Q: What is the target?

A: It is a YezG family immunity protein from Eubacteriales. The sequence used may cover just one domain.

Q: The binder is a nanobody, and both chains are numbered sequentially, without an antibody numbering scheme.

Target: MMNDKIYQLIFDAVSDFLPEEWTDLIVYLEHGEEAYSYCFYVKTHGKYIKCFDLNIPEEKLLAAFARIEKKVSTERNKLDKCWSNMTMIIDGNGNMKTDFDYTDLSRGNYHYKKAWKKKYLV

Starting nanobody: QVQLVESGGGLVQSGDSLRLSCTASGRPLSDLRMGWYRQAPGKRRELVADITTEGIPNYADSVKGRFTISRDNTKDTVYLQMNSLKPEDTAVYYCNAFLRSEATHYWGKGTQVTVSS

Where is the site?

A: It spans the target's strand residues Ala35 to Cys39, nearby Lys50 and Phe52, and helical residues including Glu58, Leu62 and Lys113. The nanobody approaches mainly through its CDR3 loop. All structures and binding effects here are computed estimates that only experiments could confirm.

Q: Each round modifies the best design so far, the parent. Is F98L, in CDR3, predicted to be an improvement or a regression?

A: A regression. The binder's Phe98 rests against the target's Phe52, Glu58 and Leu62, but with leucine no reliable binding arrangement emerges. This largely hydrophobic patch may need the breadth of an aromatic ring.

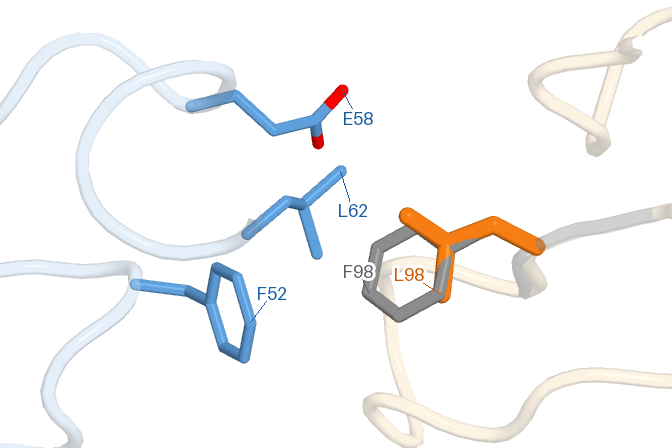
F98L overlaid on the parent's pose, with the old side chain gray, the new one orange and the target's Phe52, Glu58 and Leu62 blue. Throughout, dashed lines are the polar contacts of just the one model drawn; the description keeps to bonds found in a majority of the models.

Q: Does Y106I, at the end of CDR3, hold the target more tightly?

A: Seemingly not; its predicted grip loosens. The binder's Tyr106 lies against the target's Ala35, and the isoleucine variant cannot be placed with confidence. A shorter, branched side chain may cover that surface poorly.

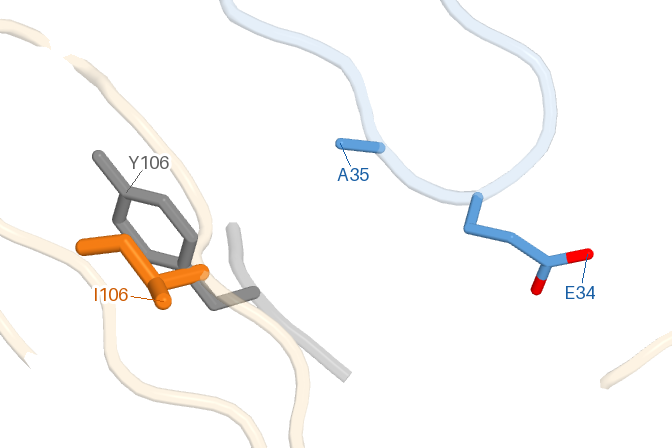
Y106I beside the target's Glu34 and Ala35.

Q: Does combining R100Y, S101N and E102P in CDR3 leave less affinity than the parent has?

A: Yes, less is predicted. The binder's Arg100 forms a salt bridge with the target's Glu58, touches Phe52 and hydrogen-bonds to its backbone. The binder's Ser101 only grazes the target's Lys50, while Glu102 makes backbone hydrogen bonds to the target's Ser37 and Lys113 and a salt bridge with the latter. The variant's position is uncertain. It removes both charges and proline restricts the backbone, but the effects cannot be separated.

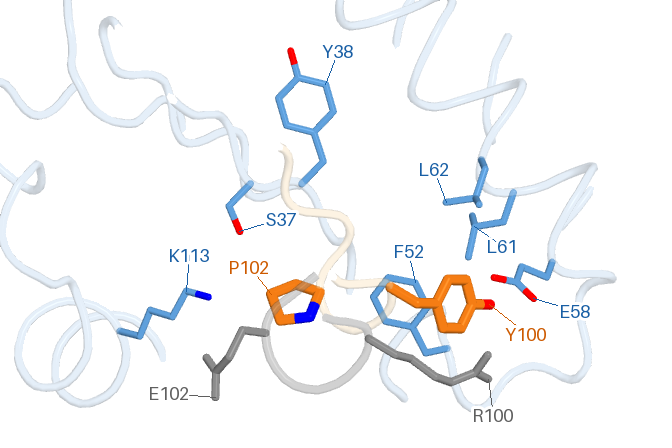
R100Y and E102P among target residues including Ser37, Phe52, Glu58 and Lys113.

Q: Is S101W alone expected to help or hurt?

A: To hurt. The binder's Ser101 hardly meets the target, yet tryptophan leaves no dependable model of the complex. Lost contacts do not explain this, though the bulk might disturb the loop.

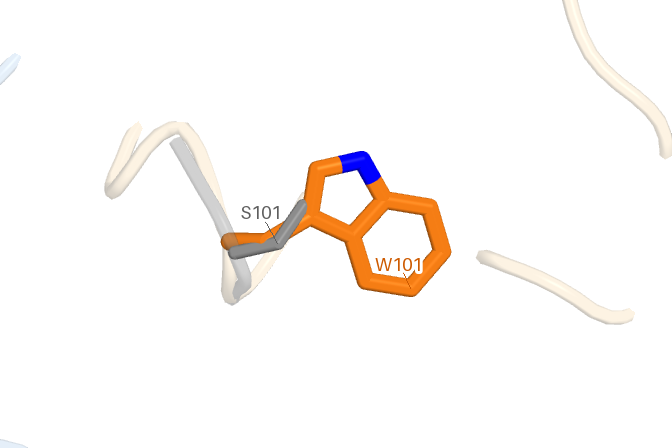
S101W, with no target residue close enough to be drawn.

Q: Do F98R, A103S and Y106L together tighten the hold?

A: No, the modelled hold weakens. The binder's Ala103, also in CDR3, touches the target's Phe52 and hydrogen-bonds through its backbone to Ser37 and Tyr38. The variant has no settled placement. Losing the rings that cover the target's hydrophobic patch and Ala35 could be responsible, but no substitution is isolated.

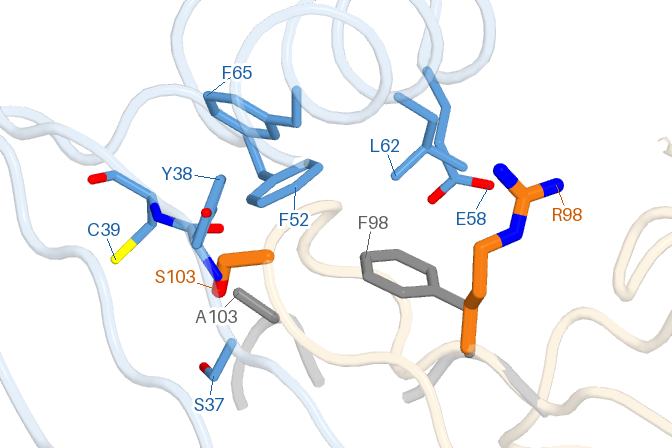
A103S and F98R overlaid on the parent's pose, near target residues including Ser37, Tyr38, Phe52 and Leu62.

Q: Does R100S retain less affinity?

A: Yes, by prediction it does. Serine lacks the charge to pair with the target's Glu58 and probably the reach to meet Phe52, and no clear binding mode remains. Arginine's long, positive side chain appears to serve both partners at once.

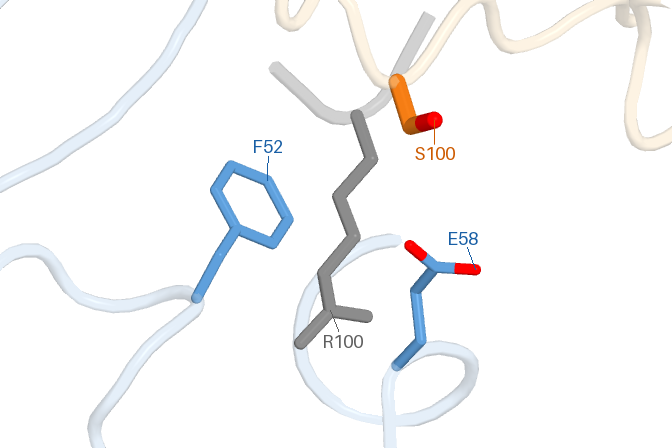
R100S with the target's Phe52 and Glu58.

Q: Are R100V, E102W and A103N together a step forward or back?

A: A predicted step back. The binder gives up its charges facing the target's Glu58 and Lys113 and adds bulk beside the target's strand. Its placement becomes doubtful, and any of the three could contribute.

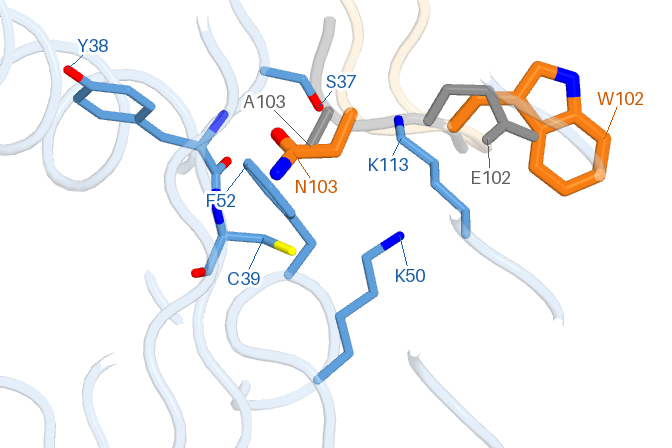
E102W and A103N overlaid on the parent's pose, near target residues including Ser37, Tyr38 and Lys113.

Q: Does E102V by itself grip more firmly?

A: No, a looser grip is expected. Valine keeps the backbone groups that bond to the target's Ser37 and Lys113, yet the complex is no longer convincingly modelled. This suggests the side chain matters too, with an acid suiting the nearby lysine better than a hydrophobic group.

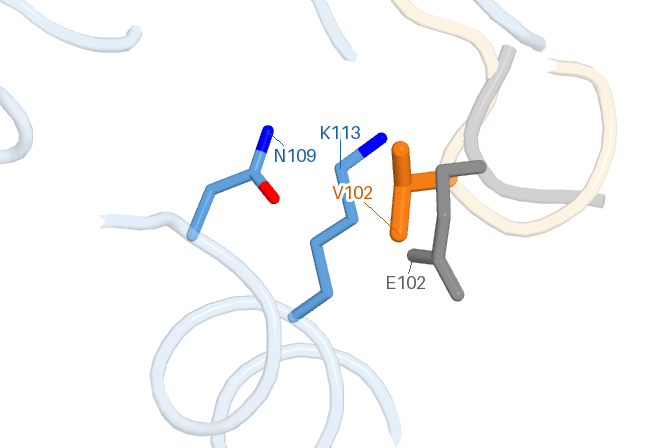
E102V near the target's Asn109 and Lys113.

Q: Does A103F give up affinity?

A: Yes, the prediction is weaker. The binder's Ala103 sits close against the target's strand, with its methyl group touching Phe52. Phenylalanine yields no trustworthy arrangement, perhaps because a ring cannot fit while the backbones stay paired.

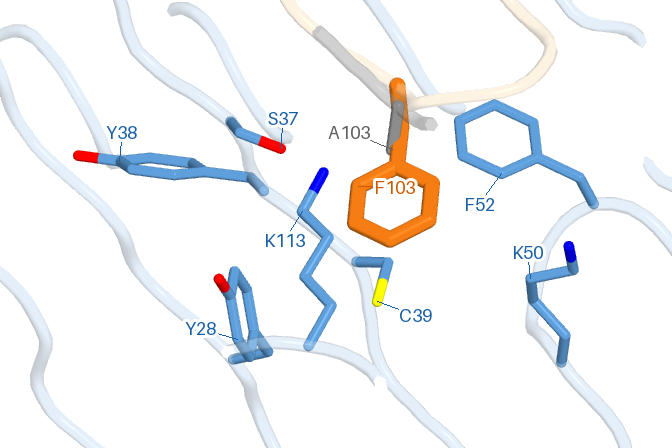
A103F among target residues including Tyr38, Cys39, Lys50 and Phe52.

Q: Is A103Y an improvement or a regression?

A: A computed regression. Tyrosine adds a hydroxyl to the ring, but the binder's location is again unresolved. Crowding of the backbone bonds to the target's Ser37 and Tyr38 would account for both aromatic results.

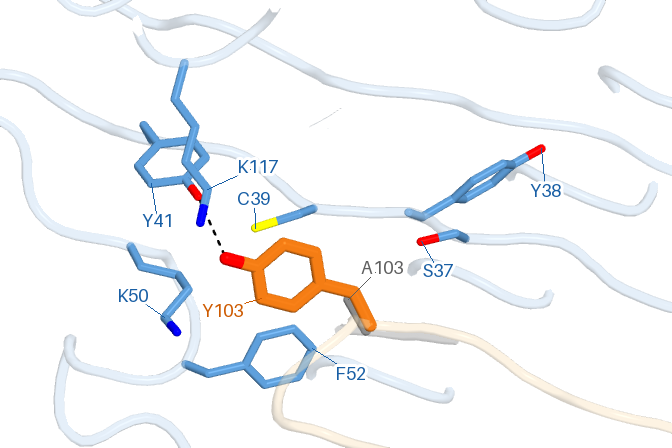
A103Y among target residues including Tyr38, Tyr41, Lys50 and Phe52.

Q: Does E102D hold on more tightly?

A: Seemingly yes; predicted binding improves, and this becomes the parent. The binder's Asp102 keeps the backbone hydrogen bonds to the target's Ser37 and Lys113, although the shorter side chain loses the salt bridge. The contacts do not explain the gain, but a negative charge near the lysine may be enough without direct pairing.

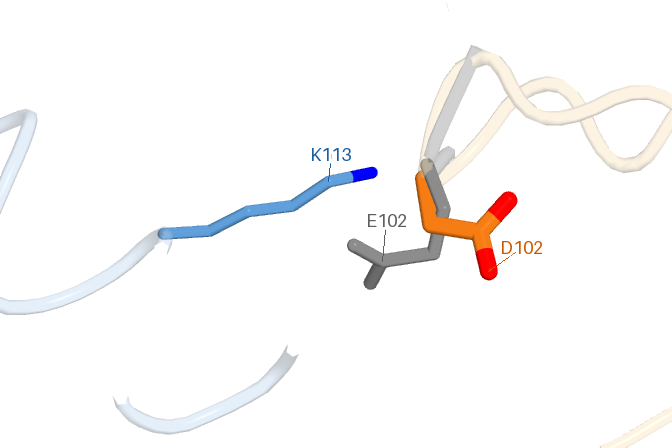
E102D beside the target's Lys113.

Q: Does R33K, in CDR1, retain less affinity than this parent?

A: Yes, far less is predicted. The binder's Arg33 makes a salt bridge with the target's Glu58 and leans on Leu62. Lysine preserves the charge but gives no credible complex, so arginine's reach or its flat, multiply hydrogen-bonding tip probably matters.

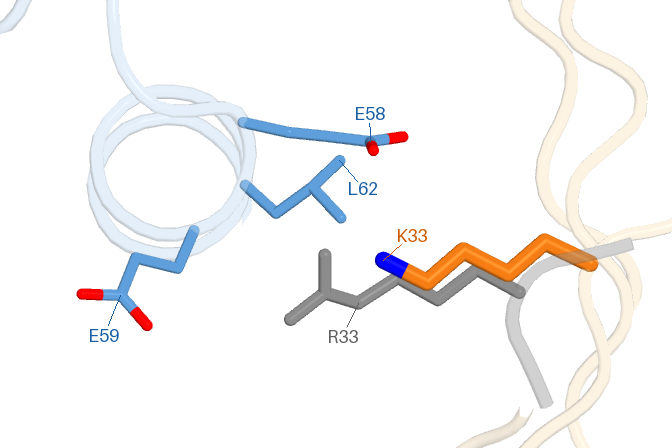
R33K with the target's Glu58, Glu59 and Leu62.

Q: Is A103S on its own better or worse?

A: Neither; it is predicted to perform about on par, so the parent keeps alanine. The binder's Ser103 preserves the backbone bonds to the target's Ser37 and Tyr38 and adds a hydrogen bond to Lys50. Serine seems small enough to fit, though the extra bond brings no evident gain.

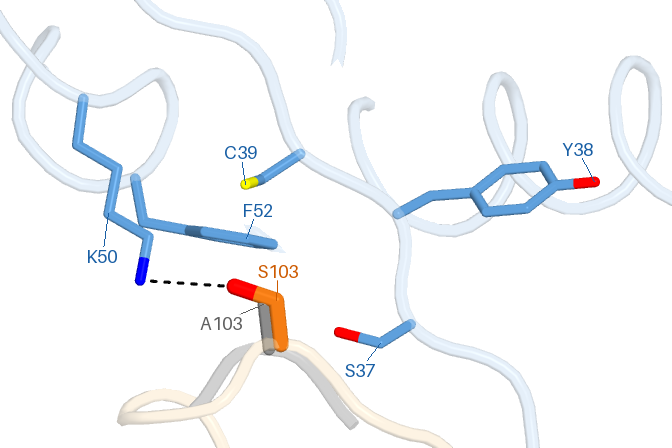
A103S with the target's Ser37, Tyr38, Cys39, Lys50 and Phe52.

Q: Does Y106F strengthen the grip?

A: No, the predicted grip is much looser. In this parent, the binder's Tyr106 merely brushes the target's Glu34, yet removing its hydroxyl leaves the binding mode undefined. So light a contact does not explain the drop, but a ring alone appears insufficient.

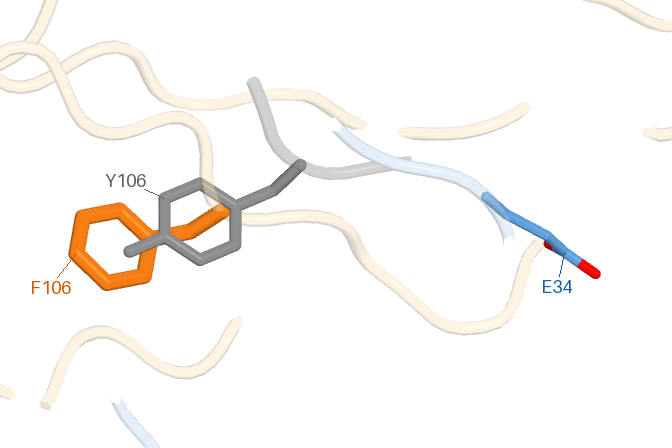
Y106F next to the target's Glu34.

Q: Do F98Y, A103L and T104I together cost affinity?

A: Yes, the expected loss is large. The binder's Thr104, in CDR3, touches and hydrogen-bonds to the target's Ser37, and isoleucine has no hydroxyl to offer. Leucine may also crowd the strand, while tyrosine brings a polar group to the target's Phe52 and Leu62. With no reliable structure, the loss cannot be apportioned.

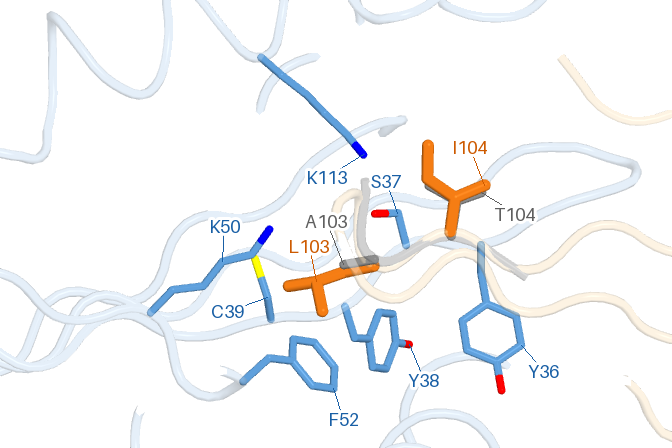
A103L and T104I overlaid on the parent's pose, near target residues including Tyr36, Ser37 and Tyr38.

Q: Is H105V, also in CDR3, an improvement or a regression?

A: A large predicted improvement, and it joins Asp102 in the new parent. Histidine and valine both lie against the target's Tyr36 and pair with its backbone, so no new contact accounts for the gain. Valine favors an extended strand shape and is more hydrophobic, which may steady the pairing and suit the tyrosine ring.

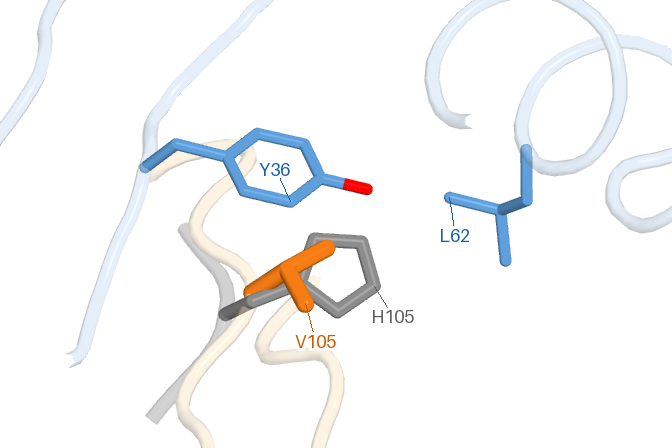
H105V with the target's Tyr36 and Leu62.

Q: Do T53V, D102E and A103S together hold the target more tightly?

A: Seemingly yes; the modelled hold improves, and all three carry forward. The binder's position 53, in CDR2, makes no lasting target contact with either side chain. Its Glu102 regains the salt bridge with the target's Lys113. Its Ser103 keeps the backbone bonds, trades contact with the target's Phe52 for Cys39, and hydrogen-bonds to Lys50. No single substitution earns the credit, especially since the earlier comparisons favored aspartate and found serine about neutral.

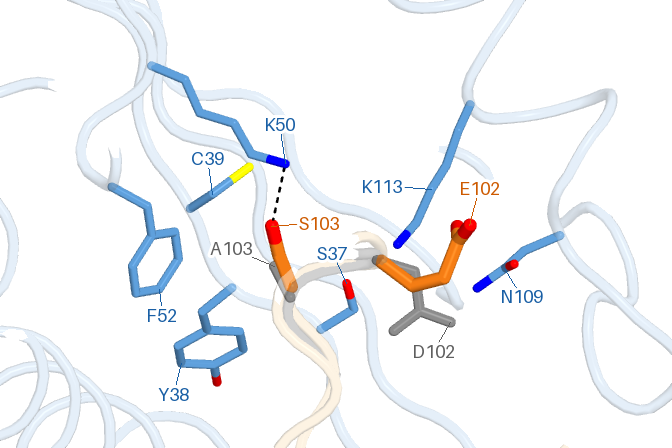
A103S and D102E near target residues including Cys39, Lys50 and Lys113.

Q: Does S103I retain less affinity?

A: Yes, less is computed. The binder's Ile103 keeps the bond to the target's Ser37 and touches Cys39 and Phe52, but loses the hydrogen bonds to Tyr38 and Lys50. The binder's Arg100 also lets go of the target's Phe52.

In the framework, the binder's Arg45 gains a salt bridge with the target's Glu69, and its Trp107 meets the target's Tyr36. The binder's Arg44 exchanges one positive neighbor on the target, Lys70, for another, Arg67. The added bulk seems to shift the binder, and the new contacts do not compensate.

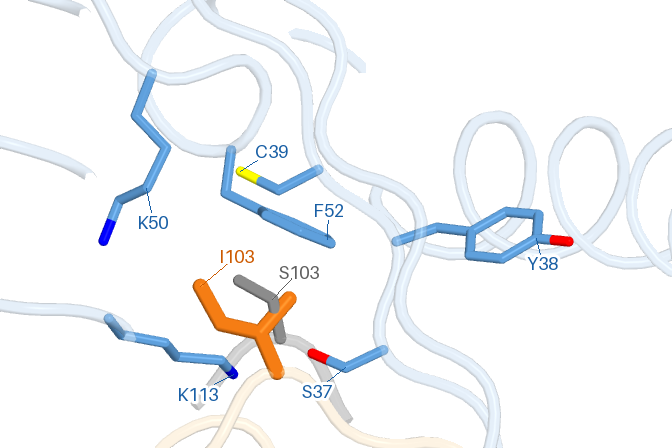
S103I among target residues including Tyr38, Cys39, Lys50 and Phe52.

Q: Which design is best overall?

A: The one carrying T53V, A103S and H105V, with position 102 back at its original glutamate. Its interface is confidently modelled, and its predicted binding is far better than the starting design's.

Final nanobody: QVQLVESGGGLVQSGDSLRLSCTASGRPLSDLRMGWYRQAPGKRRELVADITVEGIPNYADSVKGRFTISRDNTKDTVYLQMNSLKPEDTAVYYCNAFLRSESTVYWGKGTQVTVSS

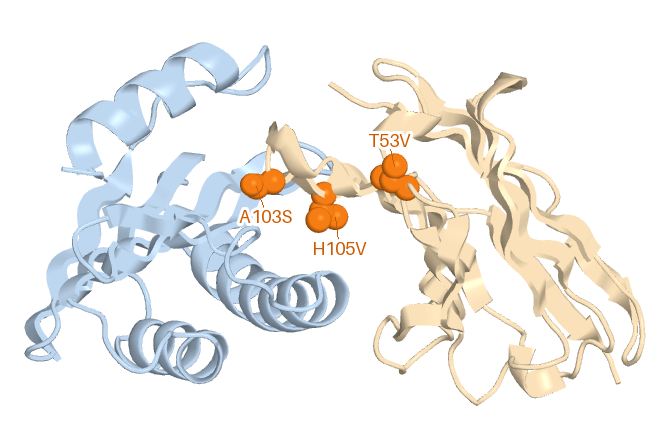
The final complex, with the target pale blue, the binder pale orange and side chains that differ from the start as orange spheres.

Q: What does this target want from a binder?

A: The predictions favor a CDR3 that runs along the target's strand, with backbone bonds from binder positions 102, 103 and 105 to the target's Ser37, Tyr38 and Tyr36. The binder's Trp107 extends that pairing to the target's Glu34.

Along this stretch of the binder, they favor an acid at 102 near the target's Lys113, a small alanine or serine at 103, valine at 105 and tyrosine at 106. Thr104 supplies a hydrogen bond, though it is never varied alone. Beside the strand, they favor the binder's Phe98 against the target's Phe52 and Leu62, with arginines at 33 and 100 pairing with the target's Glu58.

They disfavor bulk at binder positions 101 and 103 and removing the charge at 100 or 102. Even conservative substitutions such as R33K and Y106F are predicted to cost a great deal.